Target, signal peptidase I from Paenibacillus: MEYLFALLLAFSGMYLDHNKPFVVEGPSMEPTMHPKDRLSVDTTYYTNHAIERGDLIVFRATKDKIFVKRVIGLPGEKVKVEGDYVYINNKKLSEPYLQPALEEAARKGVPYNVRNYSEHAVPEGSVFVLGDNRSNSMDSRDIGFIRQEQIIGRVKQPVMQAAGTGL

Starting design, a 78-residue minibinder: MFSDEDLDALLEIKEEASKNYNESVGVNISEDKEVTLSIHNPKTGSIKEIDFSVKGETAEEQAEKIIAALREYLKSKQ

Predicted structure:
């Protein structure tokens, strides 16, 4: 009797840690994330929460490749990317996380984004994702909509940035 | 839609363009199946666009045509 209870408690303790570490390998989320940044990913978050615009997610893009991107379009929304801006249902999306980069590009007289996306509706059960490094990202503009089954989890704010990250 | 092999090819192309030519390469496909390949040098502000249609082609044929066009562009830079 006591042996069985001790085994259950040890087993329960193992299942309570749903956070997985990931390391950023590419530049697609700059300036928000940099290569070699360490991420804590909550792998059970979406069992009890809806996917929300602005969420940072890790997902299985192919059998062998795992990407981190930002959720931009939600199920049933029409998404267009035109120049430096994203439009959701024909309304310009406020993207404060890009503001410093957009201002720097404007000061230099260059576009921040050269990769457009014609208007498409996001299917039910899927999201549309973009990298914050808009011209240098392989994201939904390339690989299409991300089904919820592909999502590994939600990126938790880095410990150093938990209070400062706006969405 | 790109297969796993197509995505691997696109990643290689993007990495080559960035490393060798300081260029960001993107693919845009309209609802009318018009493809625009956007090539951007962020240091100079240079933008090149390569346009073609994939109307009436299967997803596999569309991917093959896009990847071939990008590889032809990179070959022209050698």
């Amino acid at each position: 009797m006591e042996y069985l209870f001790a085994l259950l408690l040890a087993f329960s303790g193992m299942y309570l840690d749903h956070n997985k570490p990931f390391v950023v390998e590419g530049p697609s989320m700059e300036p928000t994330m940099h290569p070699k940044d360490r991420l804590s990913v909550d792998t059970t978050y979406y069992t009890n929460h809806a996917i929300e615009r602005g969420d940072l997610i890790v997902f299985r893009a192919t059998k062998d490749k795992i990407f981190v991107k930002r959720v931009i379009g939600l199920p049933g929304e029409k998404v267009k990317v035109e120049g430096d801006y994203v439009y959701i249902n024909n309304k310009k999306l406020s993207e404060p996380y890009l503001q410093p980069a957009l201002e720097e590009a404007a000061r230099k007289g260059v576009p921040y984004n050269v990769r457009n996306y014609s208007e498409h509706a996001v299917p039910e059960g899927s999201v549309f994702v973009l990298g914050d490094n808009r011209s240098n990202s392989m994201d939904s503009r390339d690989i299409g909509f991300i089904r919820q089954e592909q999502i590994i989890g939600r990126v938790k704010q880095p410990v150093m940035q938990a209070a400062g990250t706006g969405l | 839609m790109f297969s796993d092999e197509d995505l691997d090819a696109l990643l290689e192309i993007k990495e080559e363009a960035s490393k060798n030519y300081n260029e960001s390469v993107g693919v845009n496909i309209s609802e009318d199946k018009e493809v625009t390949l956007s090539i951007h040098n962020p240091k100079t502000g240079s933008i090149k666009e390569i346009d073609f249609s994939v109307k009436g082609e299967t997803a596999e044929e569309q991917a093959e045509k896009i990847i071939a066009a990008l590889r032809e562009y990179l070959k022209s830079k050698q």

The site on the target comprised strand residues A61, T62, K65 and F67, helical residues R141 to I143, and loop residues K63, V110, P111, V114 to N116, N133 and S135 to M138. All structures and binding effects here came from computation, not measurement. Each design was made by mutating the incumbent, the best binder up to that point.

With F2→L, in the binder's N-terminal loop, predicted binding went down. Neither version settled into a reliable pose, so no contact could explain the cost of the smaller side chain.

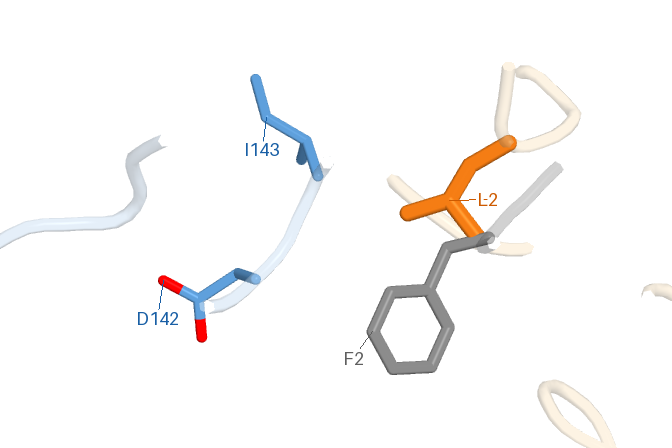
F2→L near target D142 and I143, with the old side chain in gray, the new one in orange and target residues in blue. Dashes in these pictures mark polar contacts in a single prediction; only those that persist from model to model count as bonds in the text.

I29→V, in the first strand, was expected to come out level with the incumbent. The valine, a methyl group shorter, found no lasting contact with the target, and it was not kept.

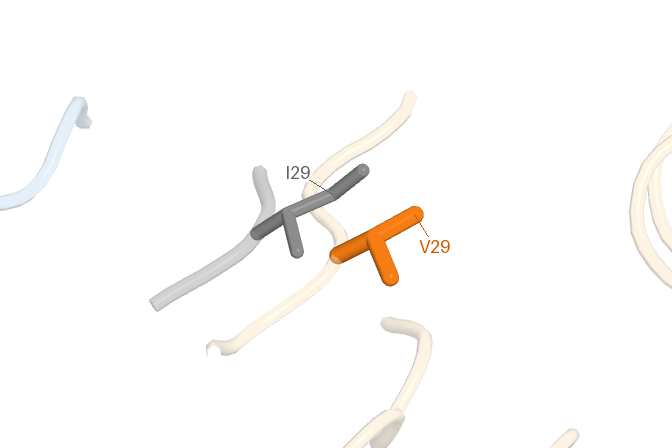
I29→V, with no target residue close enough to be drawn.

In predicted binding, H40→Y in the second strand was neither a gain nor a loss. The tyrosine lay against target V114 and S135, where the histidine had no dependable placement, but the starting design remained the incumbent.

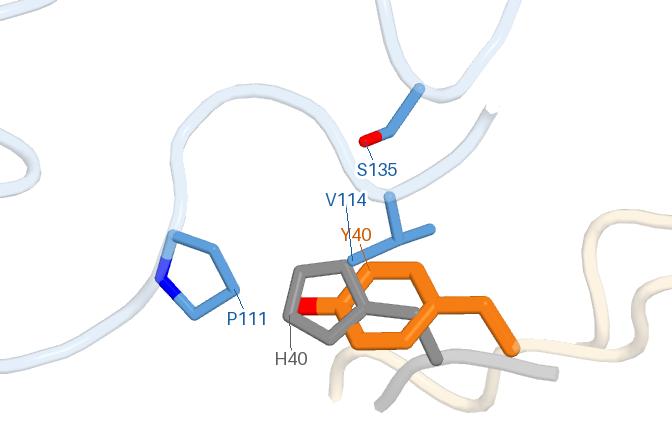
H40→Y with target P111, V114 and S135.

When M1→Q at the N-terminus was paired with V27→I in the first strand, modelled binding stayed put. A more polar terminus and a slightly larger aliphatic side chain left the pose as uncertain as before.

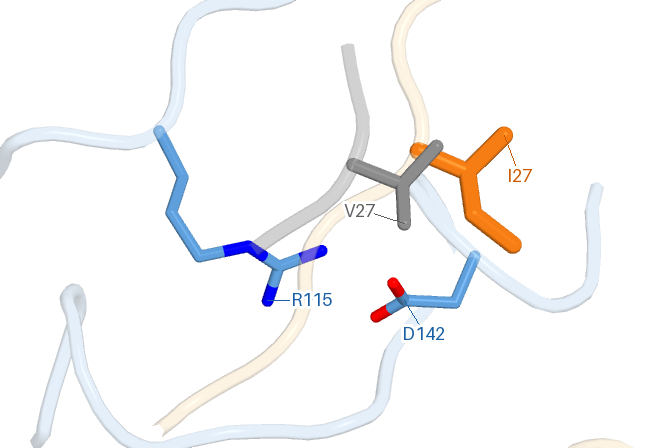
V27→I with target R115 and D142.

K14→E in the first helix, with I47→Y in the third strand, was predicted to fall behind the incumbent. One mutation reversed a charge and the other added an aromatic ring, but without a trustworthy pose neither could be singled out.

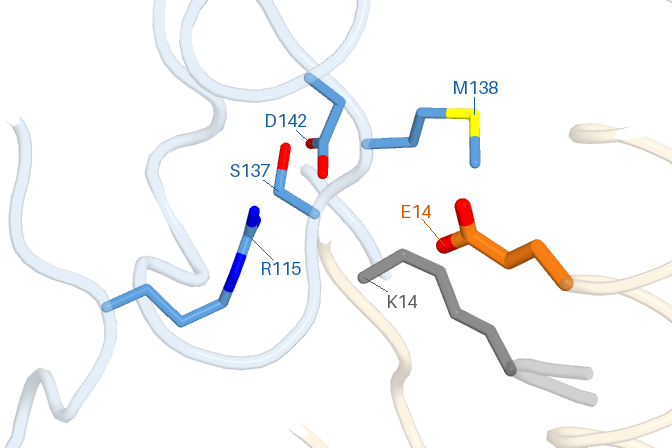
K14→E with target R115, S137, M138 and D142.

L7→N with K14→V, both in the first helix, was a step backward in computed binding. The helix lost a hydrophobic side chain at one position and a positive charge at the other. Docking remained unresolved, leaving the cause open.

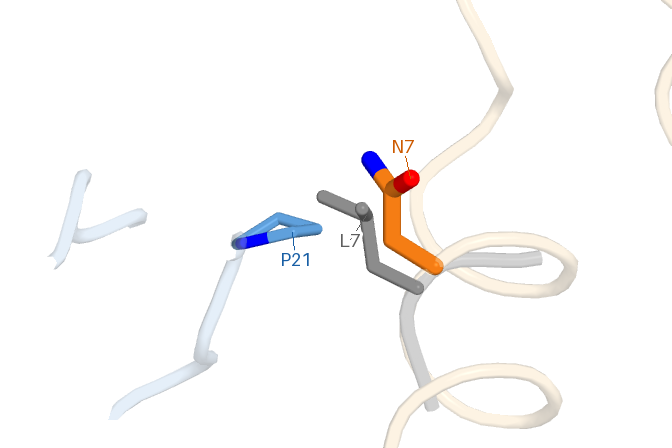
L7→N near target P21, with the old binder laid onto the new pose.

With K14→E and I29→L together, predicted binding dropped, again without a settled pose. Every design that replaced binder K14 had fared worse, though always with a second mutation present.

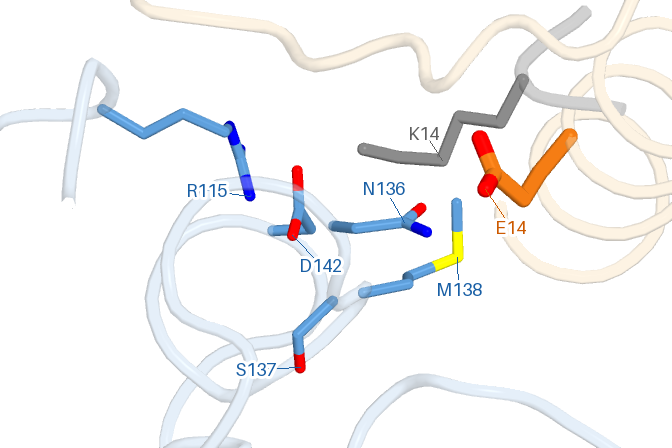
K14→E with target R115, N136, S137, M138 and D142.

V25→Q, in the first strand, was expected to trail the incumbent. No reliable contacts were available to explain this. Valine favors strand conformations, so the cost may have lain in the binder's own fold.

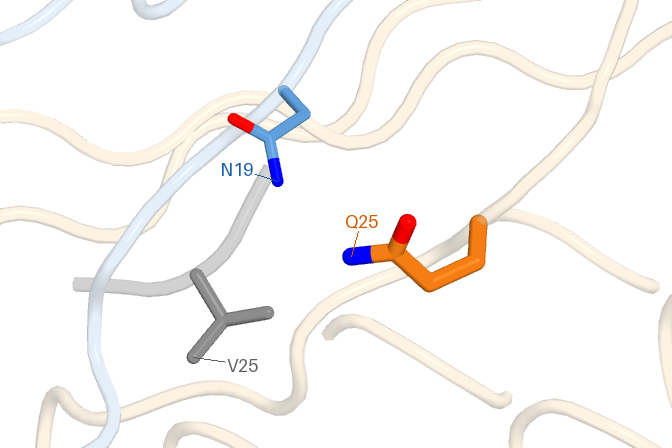
V25→Q near target N19, with the old binder laid onto the new pose.

V27→Y in the first strand, with D51→P in the third, was an improvement in predicted binding and became the incumbent. The binder now had a defined pose, in which the backbone of Y27 hydrogen-bonded to target R115 and the first helix lay across target M138. P51 made no steady contact. That made the tyrosine the likelier contributor, although the proline could have helped by stiffening the binder.

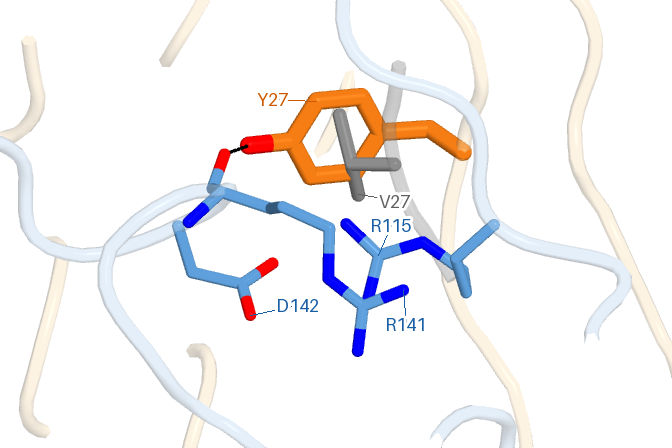
V27→Y with target R115, R141 and D142.

With L11→Q in the first helix and Y27→L, modelled binding fell sharply and the defined pose was lost. Binder L11 had packed against target F67, M138 and K65, a largely nonpolar surface that would suit glutamine poorly. Leucine at 27 could still have offered a backbone hydrogen bond, but had no ring or hydroxyl. Either mutation could have done the damage.

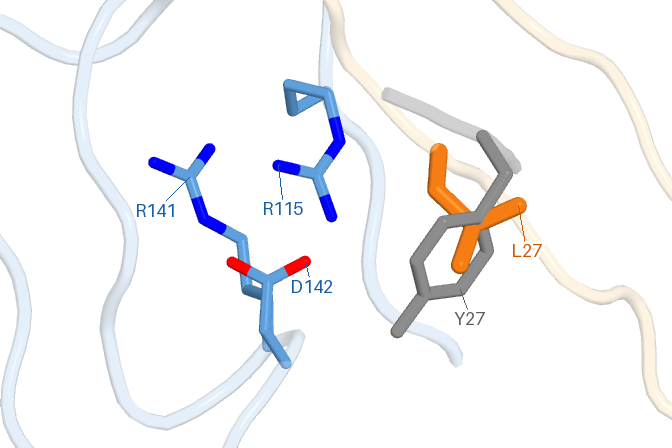
Y27→L with target R115, R141 and D142, the variant laid onto the earlier design's pose.

L10→A in the first helix, with S38→E in the second strand, was predicted to come out behind the incumbent. Binder L10 had rested on target M138 and D142, while S38 only grazed target V114 and R115. The pose became uncertain, perhaps because alanine was too short to cover the methionine, though the added charge could also have mattered.

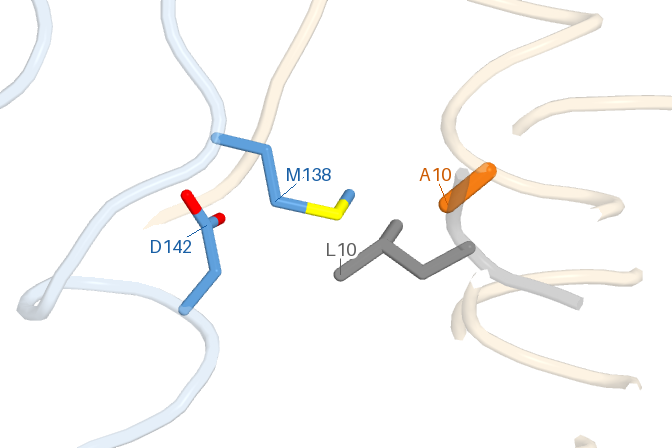
L10→A with target M138 and D142.

L7→E with L11→Y was a large step backward in computed binding, and left no convincing pose. Binder L7 had packed against target T62, M138 and I143, beside the surface covered by L11. Burying a carboxylate there would be costly, and tyrosine may have been too bulky for the neighboring space.

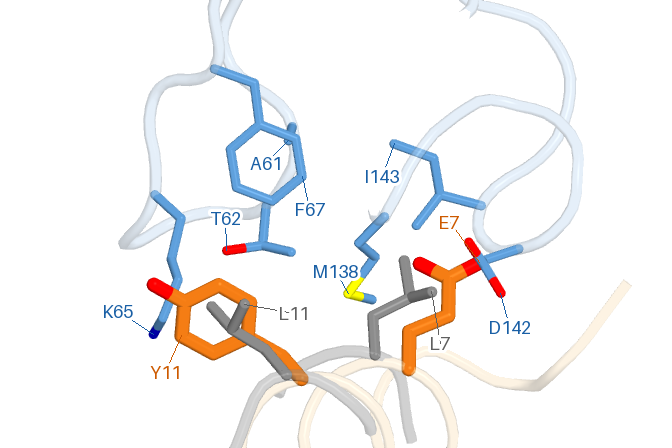
L7→E and L11→Y with target T62, K65, F67, M138 and I143.

With L7→I and, in the first strand, S24→H, predicted binding went up, and both were carried forward. Isoleucine kept the leucine's contacts with target T62, M138 and I143, and histidine packed on target N136 as serine had. Elsewhere, binder D8 gained a salt bridge to target K65 and binder N28 came against target R115, while binder L10 left target D142. A small shift in seating may have produced the gain, which could not be assigned to either mutation.

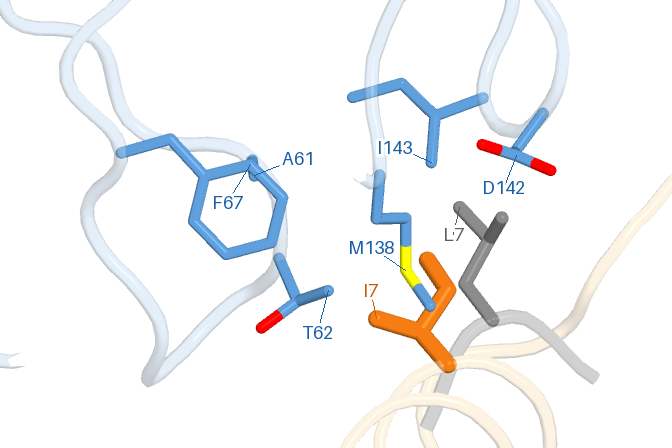
L7→I with target T62, F67, M138 and I143.

H40→F was expected to come out far ahead of the incumbent, and replaced it. Histidine had packed only on target V114, whereas phenylalanine also reached P111 and S135. Binder H24 gained a hydrogen bond to target S135, and binder N28 lost its packing on target R115. A nonpolar ring plausibly suited the proline and valine better. Tyrosine had brought no gain here, but it was tried in the poorly docked starting design, so its hydroxyl could not be blamed.

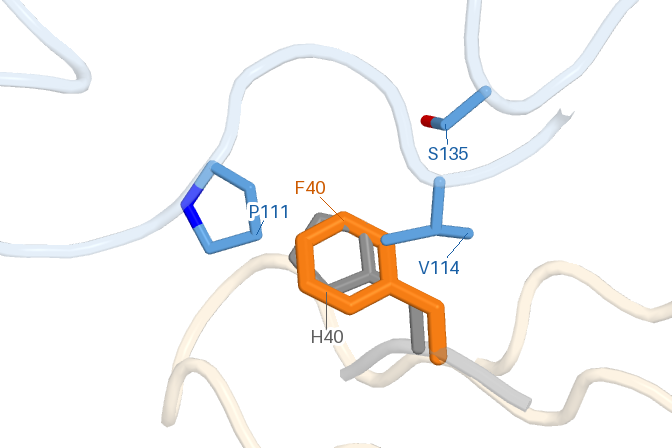
H40→F with target P111, V114 and S135.

In predicted binding, D4→I in the first helix with G26→Y in the first strand was a major setback. Isoleucine still touched target T62 but lost the aspartate's hydrogen bond to the backbone of target K63. Where glycine had only brushed target R115, tyrosine packed on V114 and R115 and hydrogen-bonded to their backbone. However, binder N28 lost its hydrogen bonds to the backbone of target V114 and N116, and the salt bridge from binder D8 to target K65 broke. The new ring may have displaced better interactions than it supplied.

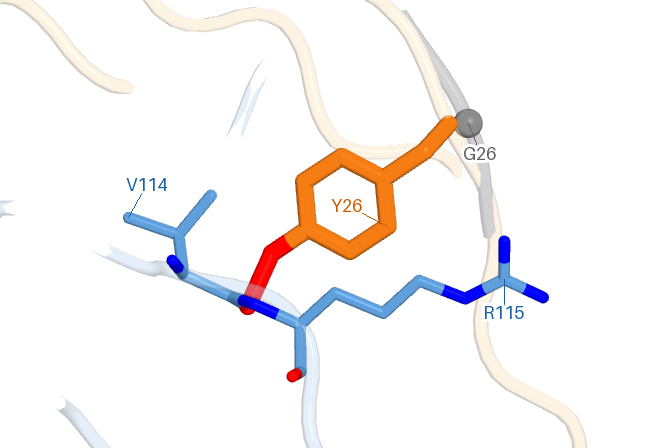
G26→Y with target V114 and R115.

With Q62→K, in the binder's second helix, modelled binding rose, and the mutation was kept. Neither residue touched the target consistently, so contacts did not explain the gain. An effect on helix stability or overall charge was possible.

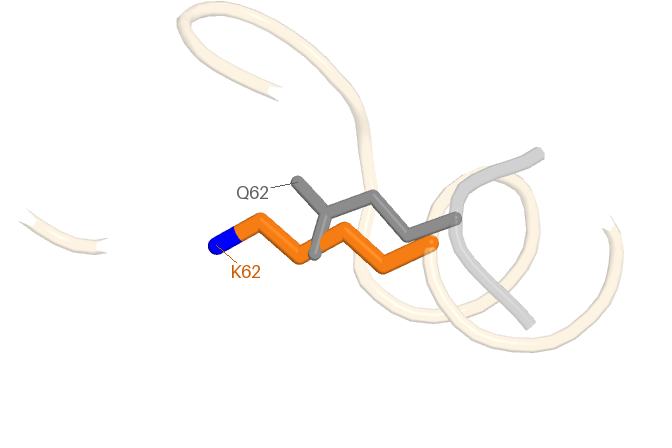
Q62→K, with no target residue close enough to be drawn.

This last design was the best overall, combining L7→I, S24→H, V27→Y, H40→F, D51→P and Q62→K. It was predicted to bind far better than the start, with a confidently modelled interface.

Final design: MFSDEDIDALLEIKEEASKNYNEHVGYNISEDKEVTLSIFNPKTGSIKEIPFSVKGETAEEKAEKIIAALREYLKSKQ

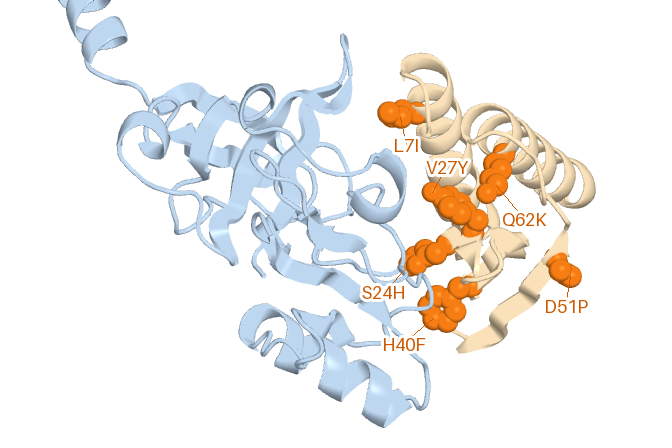
The final complex, with the target in pale blue, the binder in pale orange and side chains that differ from the start as orange spheres.

The predictions favored a binder with an aliphatic helix face over target M138. Binder I7, L10 and L11 all packed on that methionine, with I7 extending to target T62 and I143, and L11 to target K65 and F67. Acidic residues suited the edge of this patch, where binder D4 hydrogen-bonded to the backbone of target K63 and binder D8 paired with target K65. Binder K14 also packed on target M138, and its nearness to the like charge of target R115 did not make glutamate a better choice in the early designs.

On the binder's sheet, the predictions favored a nonpolar aromatic at 40 against target P111, V114 and S135, the clearest gain from a single mutation, with binder I47 also covering V114. They favored tyrosine at 27, which in the final model kept its backbone bond to target R115 and also hydrogen-bonded to target D142 and the backbone of R141. Polar side chains completed the interface, with binder H24 bonding to target S135 and binder N28 to the backbone of target V114 and N116.

The changes to avoid, mostly inferred from paired mutations, were polar or charged residues at binder positions 7 and 11, a large ring at 11 or 26, a shorter side chain at 10, and loss of D4 or Y27.